# Tuning an antibody against a CYTH domain protein

The target is a CYTH domain-containing protein from Actinomycetes, and the sequence here may cover just one domain. Its binding site spans several beta strands and nearby loops, a largely polar surface with both acidic and basic side chains.

Target sequence: MTREIEVKYRVRDLAALEAALLHRGVRLSPPAHQDDQAYAEQGWTYGQSKLGVTFARLRTQQGRHLFTVKRPLDNAMACFEHETEVTDRAEMHSAIVAMGFYPTVRIVKTRRTSTLKNMTICVDEVEHAGSFVEIERTVHGDENGLAVQEELHAFACSLGLDLERTTETYDSLVRAT

The binder is an antibody Fv, made of paired heavy-chain and light-chain variable domains.

Starting design: VH: QVQLQESGPGLVKPSETLSLTCTVSGFSISDHDWHWVRQAPGKGLEWLGVITSSGKTMYNTPFTSRLTISVDTSKNQFSLKLSSVTAADTAVYYCAREQSHAFDHWGQGTLVTVSS VL: EIVLTQSPDFQSVTPKEKVTITCRASQSVGRELHWYQQKPDQSPKLLIKHAKDLESGIPSRFSGSGSGTDFTLTINSLEAEDAATYYCQQHQSEPWTFGQGTKLEIK

Backbone model:
Amino acid sequence: MTREIEVKYRVRDLAALEAALLHRGVRLSPPAHQDDQAYAEQGWTYGQSKLGVTFARLRTQQGRHLFTVKRPLDNAMACFEHETEVTDRAEMHSAIVAMGFYPTVRIVKTRRTSTLKNMTICVDEVEHAGSFVEIERTVHGDENGLAVQEELHAFACSLGLDLERTTETYDSLVRAT
Amino acid sequence: QVQLQESGPGLVKPSETLSLTCTVSGFSISDHDWHWVRQAPGKGLEWLGVITSSGKTMYNTPFTSRLTISVDTSKNQFSLKLSSVTAADTAVYYCAREQSHAFDHWGQGTLVTVSS
Amino acid sequence: EIVLTQSPDFQSVTPKEKVTITCRASQSVGRELHWYQQKPDQSPKLLIKHAKDLESGIPSRFSGSGSGTDFTLTINSLEAEDAATYYCQQHQSEPWTFGQGTKLEIK
Repeated sequence: MTREIEVKYRVRDLAALEAALLHRGVRLSPPAHQDDQAYAEQGWTYGQSKLGVTFARLRTQQGRHLFTVKRPLDNAMACFEHETEVTDRAEMHSAIVAMGFYPTVRIVKTRRTSTLKNMTICVDEVEHAGSFVEIERTVHGDENGLAVQEELHAFACSLGLDLERTTETYDSLVRAT
Repeated sequence: QVQLQESGPGLVKPSETLSLTCTVSGFSISDHDWHWVRQAPGKGLEWLGVITSSGKTMYNTPFTSRLTISVDTSKNQFSLKLSSVTAADTAVYYCAREQSHAFDHWGQGTLVTVSS
Repeated sequence: EIVLTQSPDFQSVTPKEKVTITCRASQSVGRELHWYQQKPDQSPKLLIKHAKDLESGIPSRFSGSGSGTDFTLTINSLEAEDAATYYCQQHQSEPWTFGQGTKLEIK
């Protein structure tokens, strides 16, 4: 299995982050707006196991609407997942609800991305949750993931900003508001 | 900008060692993971192996006893050696850079023919 | 090892038509599936990464979809220059594997 090592931080001063990244030669992509509505099967609630439960997502990005269905199976390696583009977000939402799903969290964010060396850098502004930076790279074979994580963290510290490290998902962060 | 250039002998005798070098320009070889991929004439692509930015290697299962990938950071190059070659090893050999799990840059490829 | 099976092996297509190529994985690869284009006598070229993310500089007529085991590459209005062999490739589990290829020719 190919592994990714990632570190994520809350960003208190987005302009300062962008300036620090630019000083390192990191030019962020144009912002991409993303509006995700998540759905769960009736009968499931947060805190319950997701195994065997069907979830749906309706994502709008750059004027395109994507419908995704996912069902985690008996282990982390087994997953039913399908995605297709739909032409009408509102009608698709009504169809999803009619099929026995209910809307859960809605995550609206703007993402800008770049690369530096073998790192991928994502800067996110998440409605109701704040600004974040994620830094990641791949590891292969028996590379030491902890050492790579320390390397990524050292890079983040070198930016000279007050960044707060976090492991929370945007789902959790948005629901906490 | 990143450029990759394969070099080495285009003809290798059976049972001998195939040796190729990929010269990288535009970036430091120690900042990325680097791959070898080959394609027999008229056939599909076959992944051979990787050397990581930390110097670790991993080889596709059929090649574990014959393949060596190495790096020379002072020359900004990485190399492939494949021992005990046969006609089945005749192929175009590509070096490639990995970025975000994908091969975003490829060399032009070099044909190696295994023939007596 | 994860086997990728493409369909069809070969397709003769008319310019301006929509073309669909499929890739099926023997086990789930999540979204870790990439698409490459290889024109005759050229090296492969990355088109789509992570199932649906269009690589910089690739025309918008190319799109990808799918996750898990079933993936699709779509060319919405075929151009003559799109005559090539297309490969899917998975990065979810070592060893990395490619599909057998789908060759598109212009009628």

None of these antibodies has been made or assayed, so structures and outcomes alike are computed. Residues are numbered sequentially along each chain, not by an antibody scheme. Each candidate is compared with the parent, the best design up to that point.

## Heavy-chain H32D

Engagement of the target by the H32D variant is predicted to wane. In the parent, heavy-chain His32 in CDR-H1 rests against the target's Lys117. Aspartate might seem a natural partner for lysine, but the candidate has no reliable modelled pose. Losing the ring's packing surface may cost more than a negative charge returns.

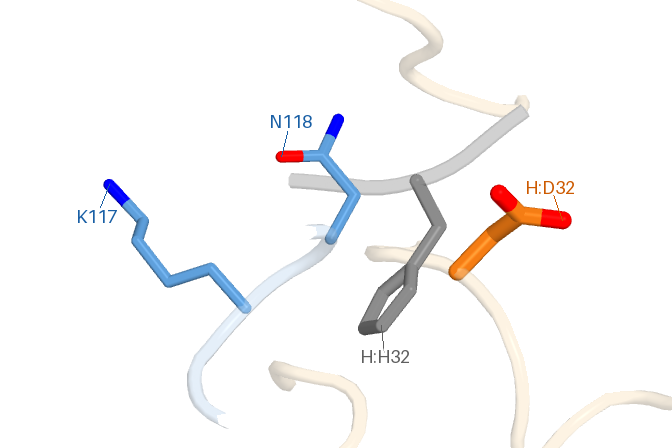
Heavy-chain H32D, with the old side chain gray, the new one orange, and the target's Lys117 and Asn118 blue. Dashes in these pictures mark polar contacts in a single prediction; the text follows the consensus of the predictions, so the two can differ.

## Heavy-chain H32Q

With H32Q, the binder is expected to rank alongside the parent, which stays. Glutamine preserves the packing against the target's Lys117, hydrogen-bonds to its backbone and reaches Asn118. Losses elsewhere may cancel these gains: heavy-chain Asp33 lets go of the target's His140, and light-chain Ser67 loses its hydrogen bond to the target's Glu81.

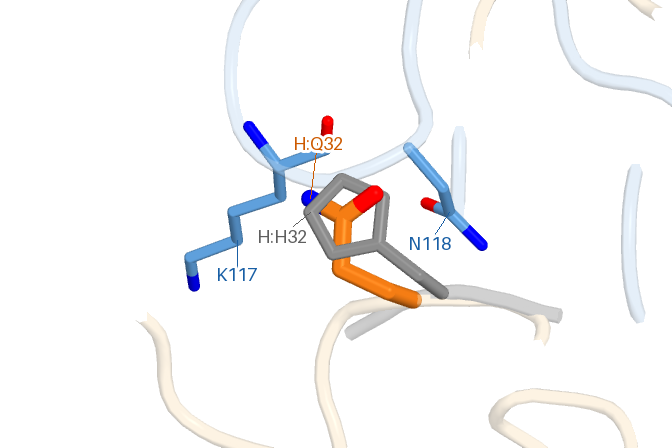
Heavy-chain H32Q beside the target's Lys117 and Asn118.

## Heavy-chain D31N

With D31N, predicted binding weakens. Heavy-chain Asp31, also in CDR-H1, lies against the target's Lys117 and shares a backbone-to-backbone hydrogen bond with its Asn118. The candidate's placement is uncertain. Since asparagine keeps roughly the same shape but drops the charge, attraction to the lysine may matter here.

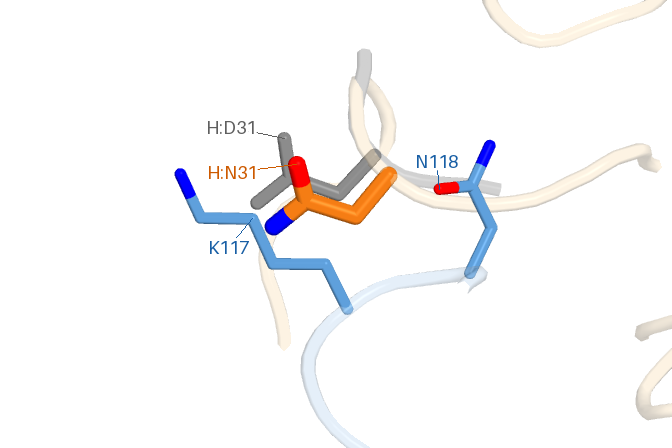
Heavy-chain D31N overlaid on the parent's pose, near the target's Lys117 and Asn118.

## Heavy-chain H32S

Modelled engagement falls with H32S, and no dependable pose emerges. Serine is probably too short to replace histidine against the target's Lys117. That would fit the other swaps here, since short aspartate also loses ground while longer glutamine keeps level.

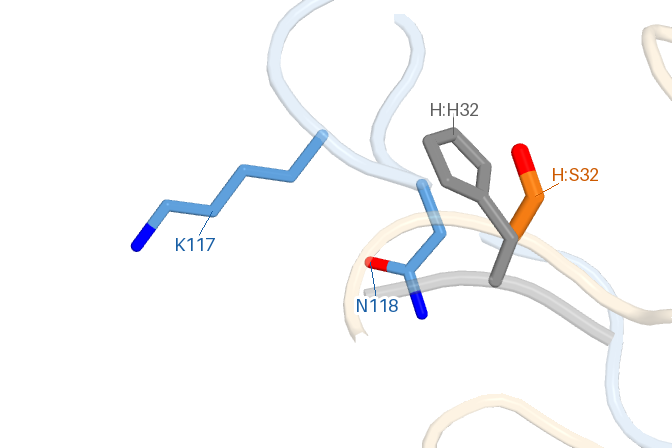
Heavy-chain H32S with the target's Lys117 and Asn118.

## Heavy-chain Q99N

With Q99N, the binder is predicted to rank below the parent. Heavy-chain Gln99 in CDR-H3 leans on the target's Thr115. Asparagine offers the same amide with one carbon less reach and may fall short, though the pose is too uncertain to confirm it.

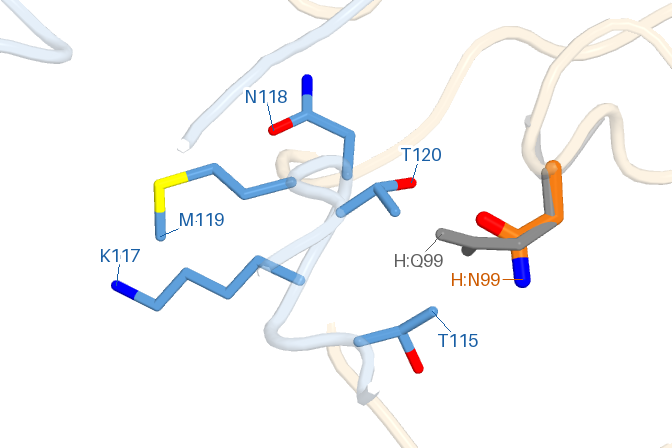
Heavy-chain Q99N overlaid on the parent's pose, with the target's Thr115 and Lys117 through Thr120.

## Heavy-chain Q99W

With Q99W, computed binding weakens. Tryptophan puts a large, rigid ring system where glutamine meets the target's Thr115, and the complex cannot be modelled with confidence. Taken with Q99N, this suggests a spot that is particular about shape.

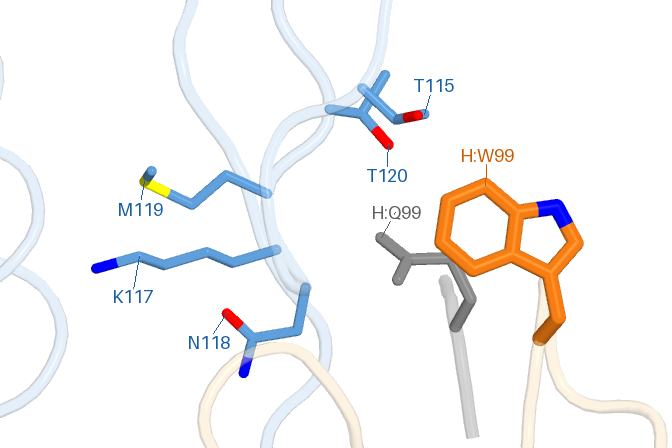
Heavy-chain Q99W near the target's Thr115 and Lys117 through Thr120.

## Light-chain E94W

The E94W variant is expected to engage the target less well. Light-chain Glu94 in CDR-L3 hydrogen-bonds to the target's His140 and the backbone of its Gly141. The new contacts are unresolved, but tryptophan cannot accept hydrogen bonds as a carboxylate does, which may explain the drop.

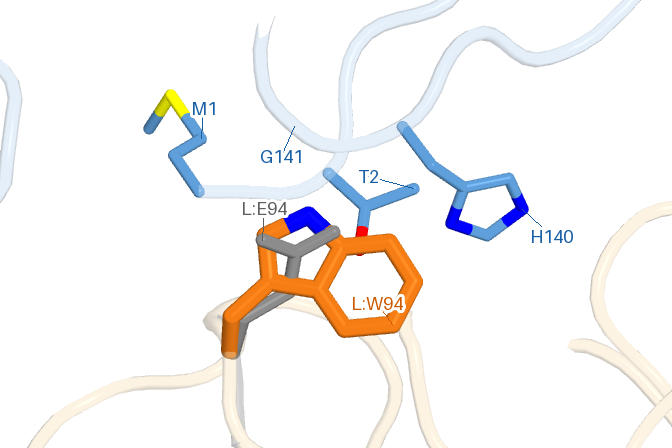
Light-chain E94W overlaid on the parent's pose, with the target's Met1, Thr2, His140 and Gly141.

## Heavy-chain D31Q

Predictions put D31Q below the parent as a binder. Glutamine is neutral and longer than the aspartate that sits against the target's Lys117. There is no trustworthy pose to inspect, but the result echoes D31N and again points to the lost charge.

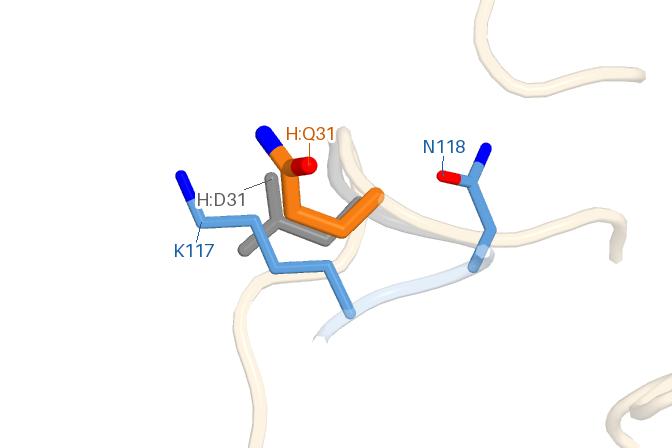
Heavy-chain D31Q overlaid on the parent's pose, beside the target's Lys117 and Asn118.

## Heavy-chain H101Y

With H101Y, binding is predicted to weaken. Heavy-chain His101 in CDR-H3 nestles against the target's strand residues Thr2, Glu4 and Thr138. The larger tyrosine may crowd this patch, although the candidate has no clear bound arrangement to show it.

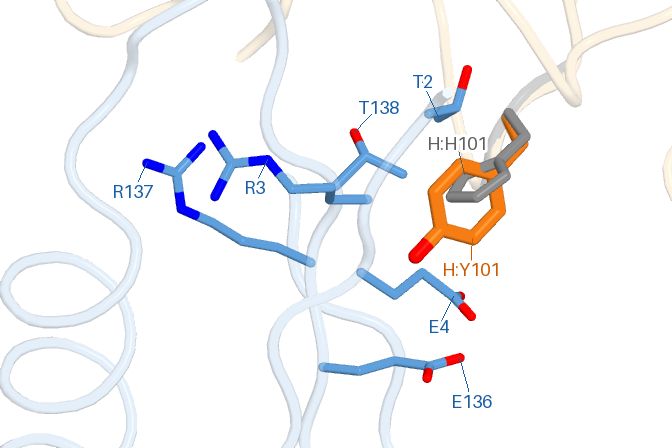
Heavy-chain H101Y overlaid on the parent's pose, among target residues including Thr2, Glu4 and Thr138.

## Heavy-chain M58Y

Predicted engagement intensifies greatly with M58Y, and this candidate becomes the parent. Heavy-chain Met58 in CDR-H2 has no consistent contact with the target. Tyrosine packs against the target's His140 and Gly141 and hydrogen-bonds to its Asp142. A flat ring tipped with a hydroxyl seems well suited to this polar loop.

The gain apparently outweighs losses at the target's Glu143, which no longer packs with heavy-chain Thr52 and Lys56 or hydrogen-bonds to heavy-chain Ser54.

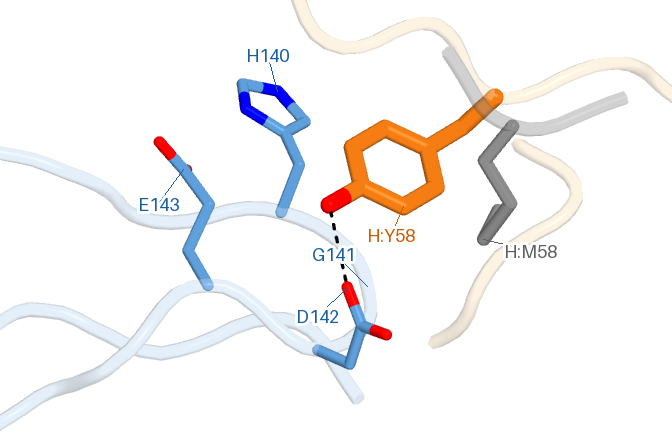
Heavy-chain M58Y beside the target's His140, Gly141, Asp142 and Glu143.

## Heavy-chain D31I

With D31I, the binder is expected to rank far below its new parent. A branched hydrocarbon replaces the acid beside the target's Lys117, leaving no convincing pose. Like asparagine and glutamine, isoleucine removes the charge, and it may also disturb the backbone hydrogen bond to the target's Asn118.

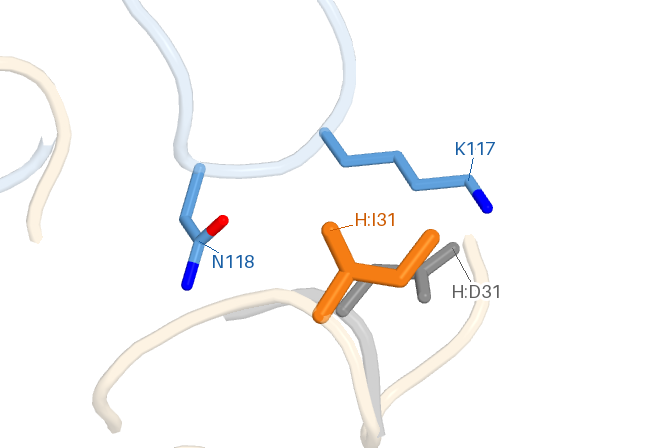
Heavy-chain D31I overlaid on the parent's pose, with the target's Lys117 and Asn118.

## Heavy-chain K56P

With K56P, modelled binding holds steady, and the swap is not kept. In this parent, heavy-chain Lys56 in CDR-H2 only grazes the target's Asp142 and Glu143, so there is probably little to lose. Proline makes no lasting contact. Heavy-chain Thr52 and Ser54 regain their contacts with the target's Glu143, without a clear net benefit.

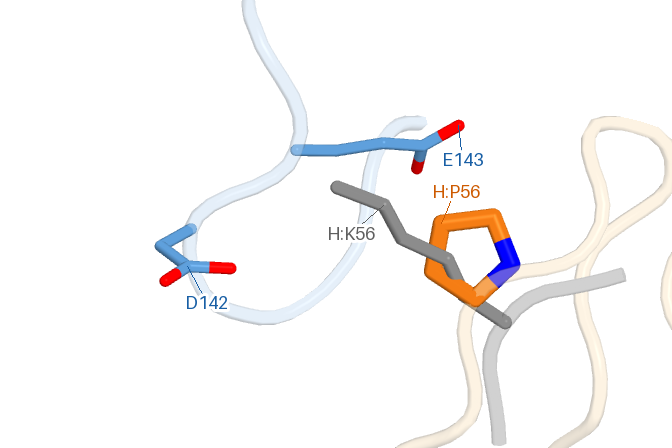
Heavy-chain K56P near the target's Asp142 and Glu143.

## Heavy-chain H101S

The H101S variant is predicted to engage the target more strongly, and the swap joins M58Y in the parent. Before the change, heavy-chain His101 is down to packing against the target's Thr138 alone. Serine hydrogen-bonds to the target's Glu4 and Thr138, and its backbone also bonds to that threonine. Given the tyrosine result, this spot seems to favor a small polar group over a ring.

Nearby, heavy-chain Glu98 now packs against the target's Thr138, and light-chain His50 hydrogen-bonds to the target's Glu4. Light-chain Glu32 also comes close to that glutamate, a possible source of repulsion.

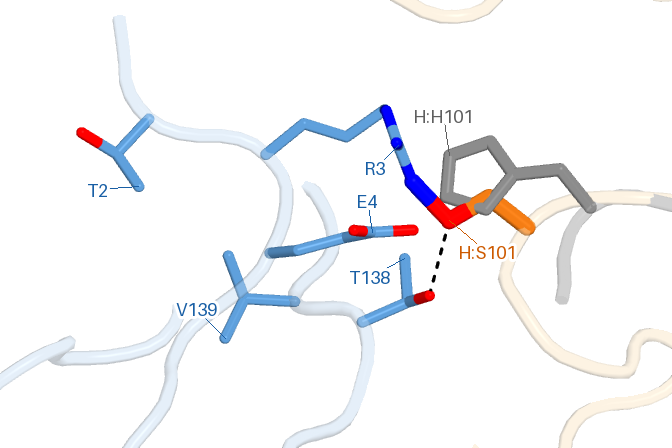
Heavy-chain H101S with the target's Thr2, Arg3, Glu4, Thr138 and Val139.

## Light-chain K52T

With K52T, the binder is computed to rank above the parent and takes its place. Light-chain Lys52 in CDR-L2 forms a salt bridge with the target's Glu81 (Glu83 in the starting design), but also sits near the target's positively charged Arg57. Threonine merely brushes the target's Arg64, Leu66 and Glu83.

The benefit may come from easing that repulsion and letting neighbors settle. Light-chain Arg31 gains a salt bridge to the target's Glu83, despite approaching its Arg59, and the backbone of light-chain Gly64 hydrogen-bonds to the target's Arg64.

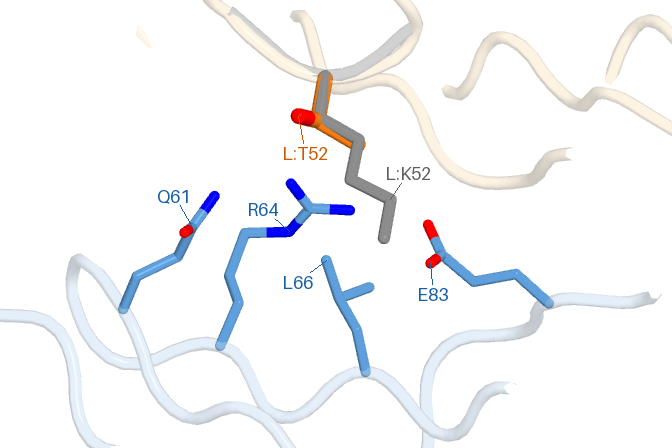
Light-chain K52T, with the old binder overlaid on the new pose, near the target's Gln61, Arg64, Leu66 and Glu83.

## Heavy-chain Q99L

With Q99L, predicted binding weakens sharply, so the parent stays. In this parent, heavy-chain Gln99 both packs against the target's Thr115 and hydrogen-bonds to the backbone of its Lys117. Leucine keeps only the packing. Together with the asparagine and tryptophan results, this suggests the position needs an amide at the right reach.

Heavy-chain Ser53 gains a hydrogen bond to the target's Asn118, but light-chain Gly66, Asp70 and Glu94 lose theirs to the target's Glu83, His82 and His140, respectively.

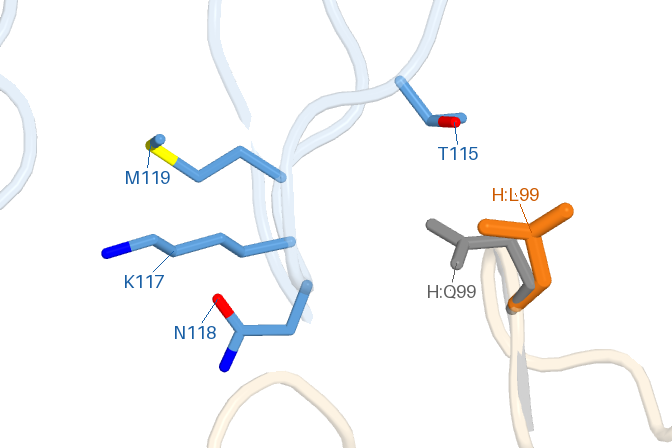
Heavy-chain Q99L beside the target's Thr115, Lys117, Asn118 and Met119.

## The resulting design

The best design overall combines heavy-chain M58Y/H101S with light-chain K52T. It is predicted to bind far better than the start, with moderate confidence in the modelled interface.

Final design: VH: QVQLQESGPGLVKPSETLSLTCTVSGFSISDHDWHWVRQAPGKGLEWLGVITSSGKTYYNTPFTSRLTISVDTSKNQFSLKLSSVTAADTAVYYCAREQSSAFDHWGQGTLVTVSS VL: EIVLTQSPDFQSVTPKEKVTITCRASQSVGRELHWYQQKPDQSPKLLIKHATDLESGIPSRFSGSGSGTDFTLTINSLEAEDAATYYCQQHQSEPWTFGQGTKLEIK

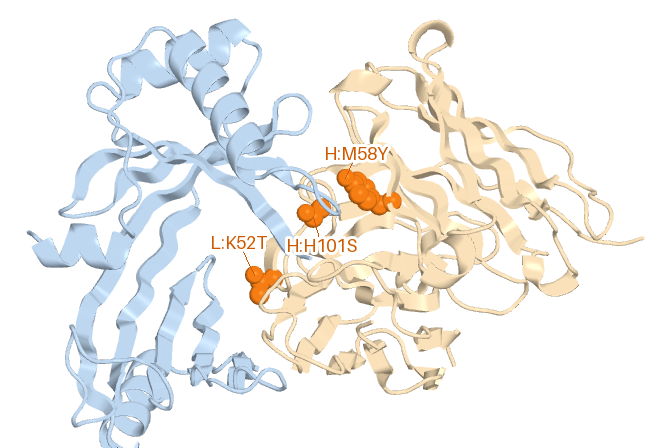
The whole final complex, with the target pale blue, the binder pale orange, and side chains that differ from the start as orange spheres.

## What this target wants from a binder

The predictions favor surrounding the target's His140 loop with aromatic packing and hydrogen bonds. Heavy-chain Tyr58 supplies both and gives the largest predicted gain. Heavy-chain Asp33 and Glu98 and light-chain Glu94 hydrogen-bond to the histidine, while light-chain Trp96 packs against it.

Around the target's Lys117, they favor aspartate at heavy-chain position 31, histidine or glutamine at 32, and glutamine at 99. Facing the target's Thr138, heavy-chain position 101 does best with a small, polar serine. Near the target's Arg57, light-chain position 52 prefers neutral threonine to lysine, while light-chain Arg31, Gly66, Ser67 and Asp70 hold the target's strand from Glu81 to Glu83.

The predictions argue against neutralizing heavy-chain Asp31, shortening heavy-chain His32, shortening or stripping the amide side chain of heavy-chain Gln99, and putting bulky aromatics at heavy-chain positions 99 and 101 or light-chain position 94.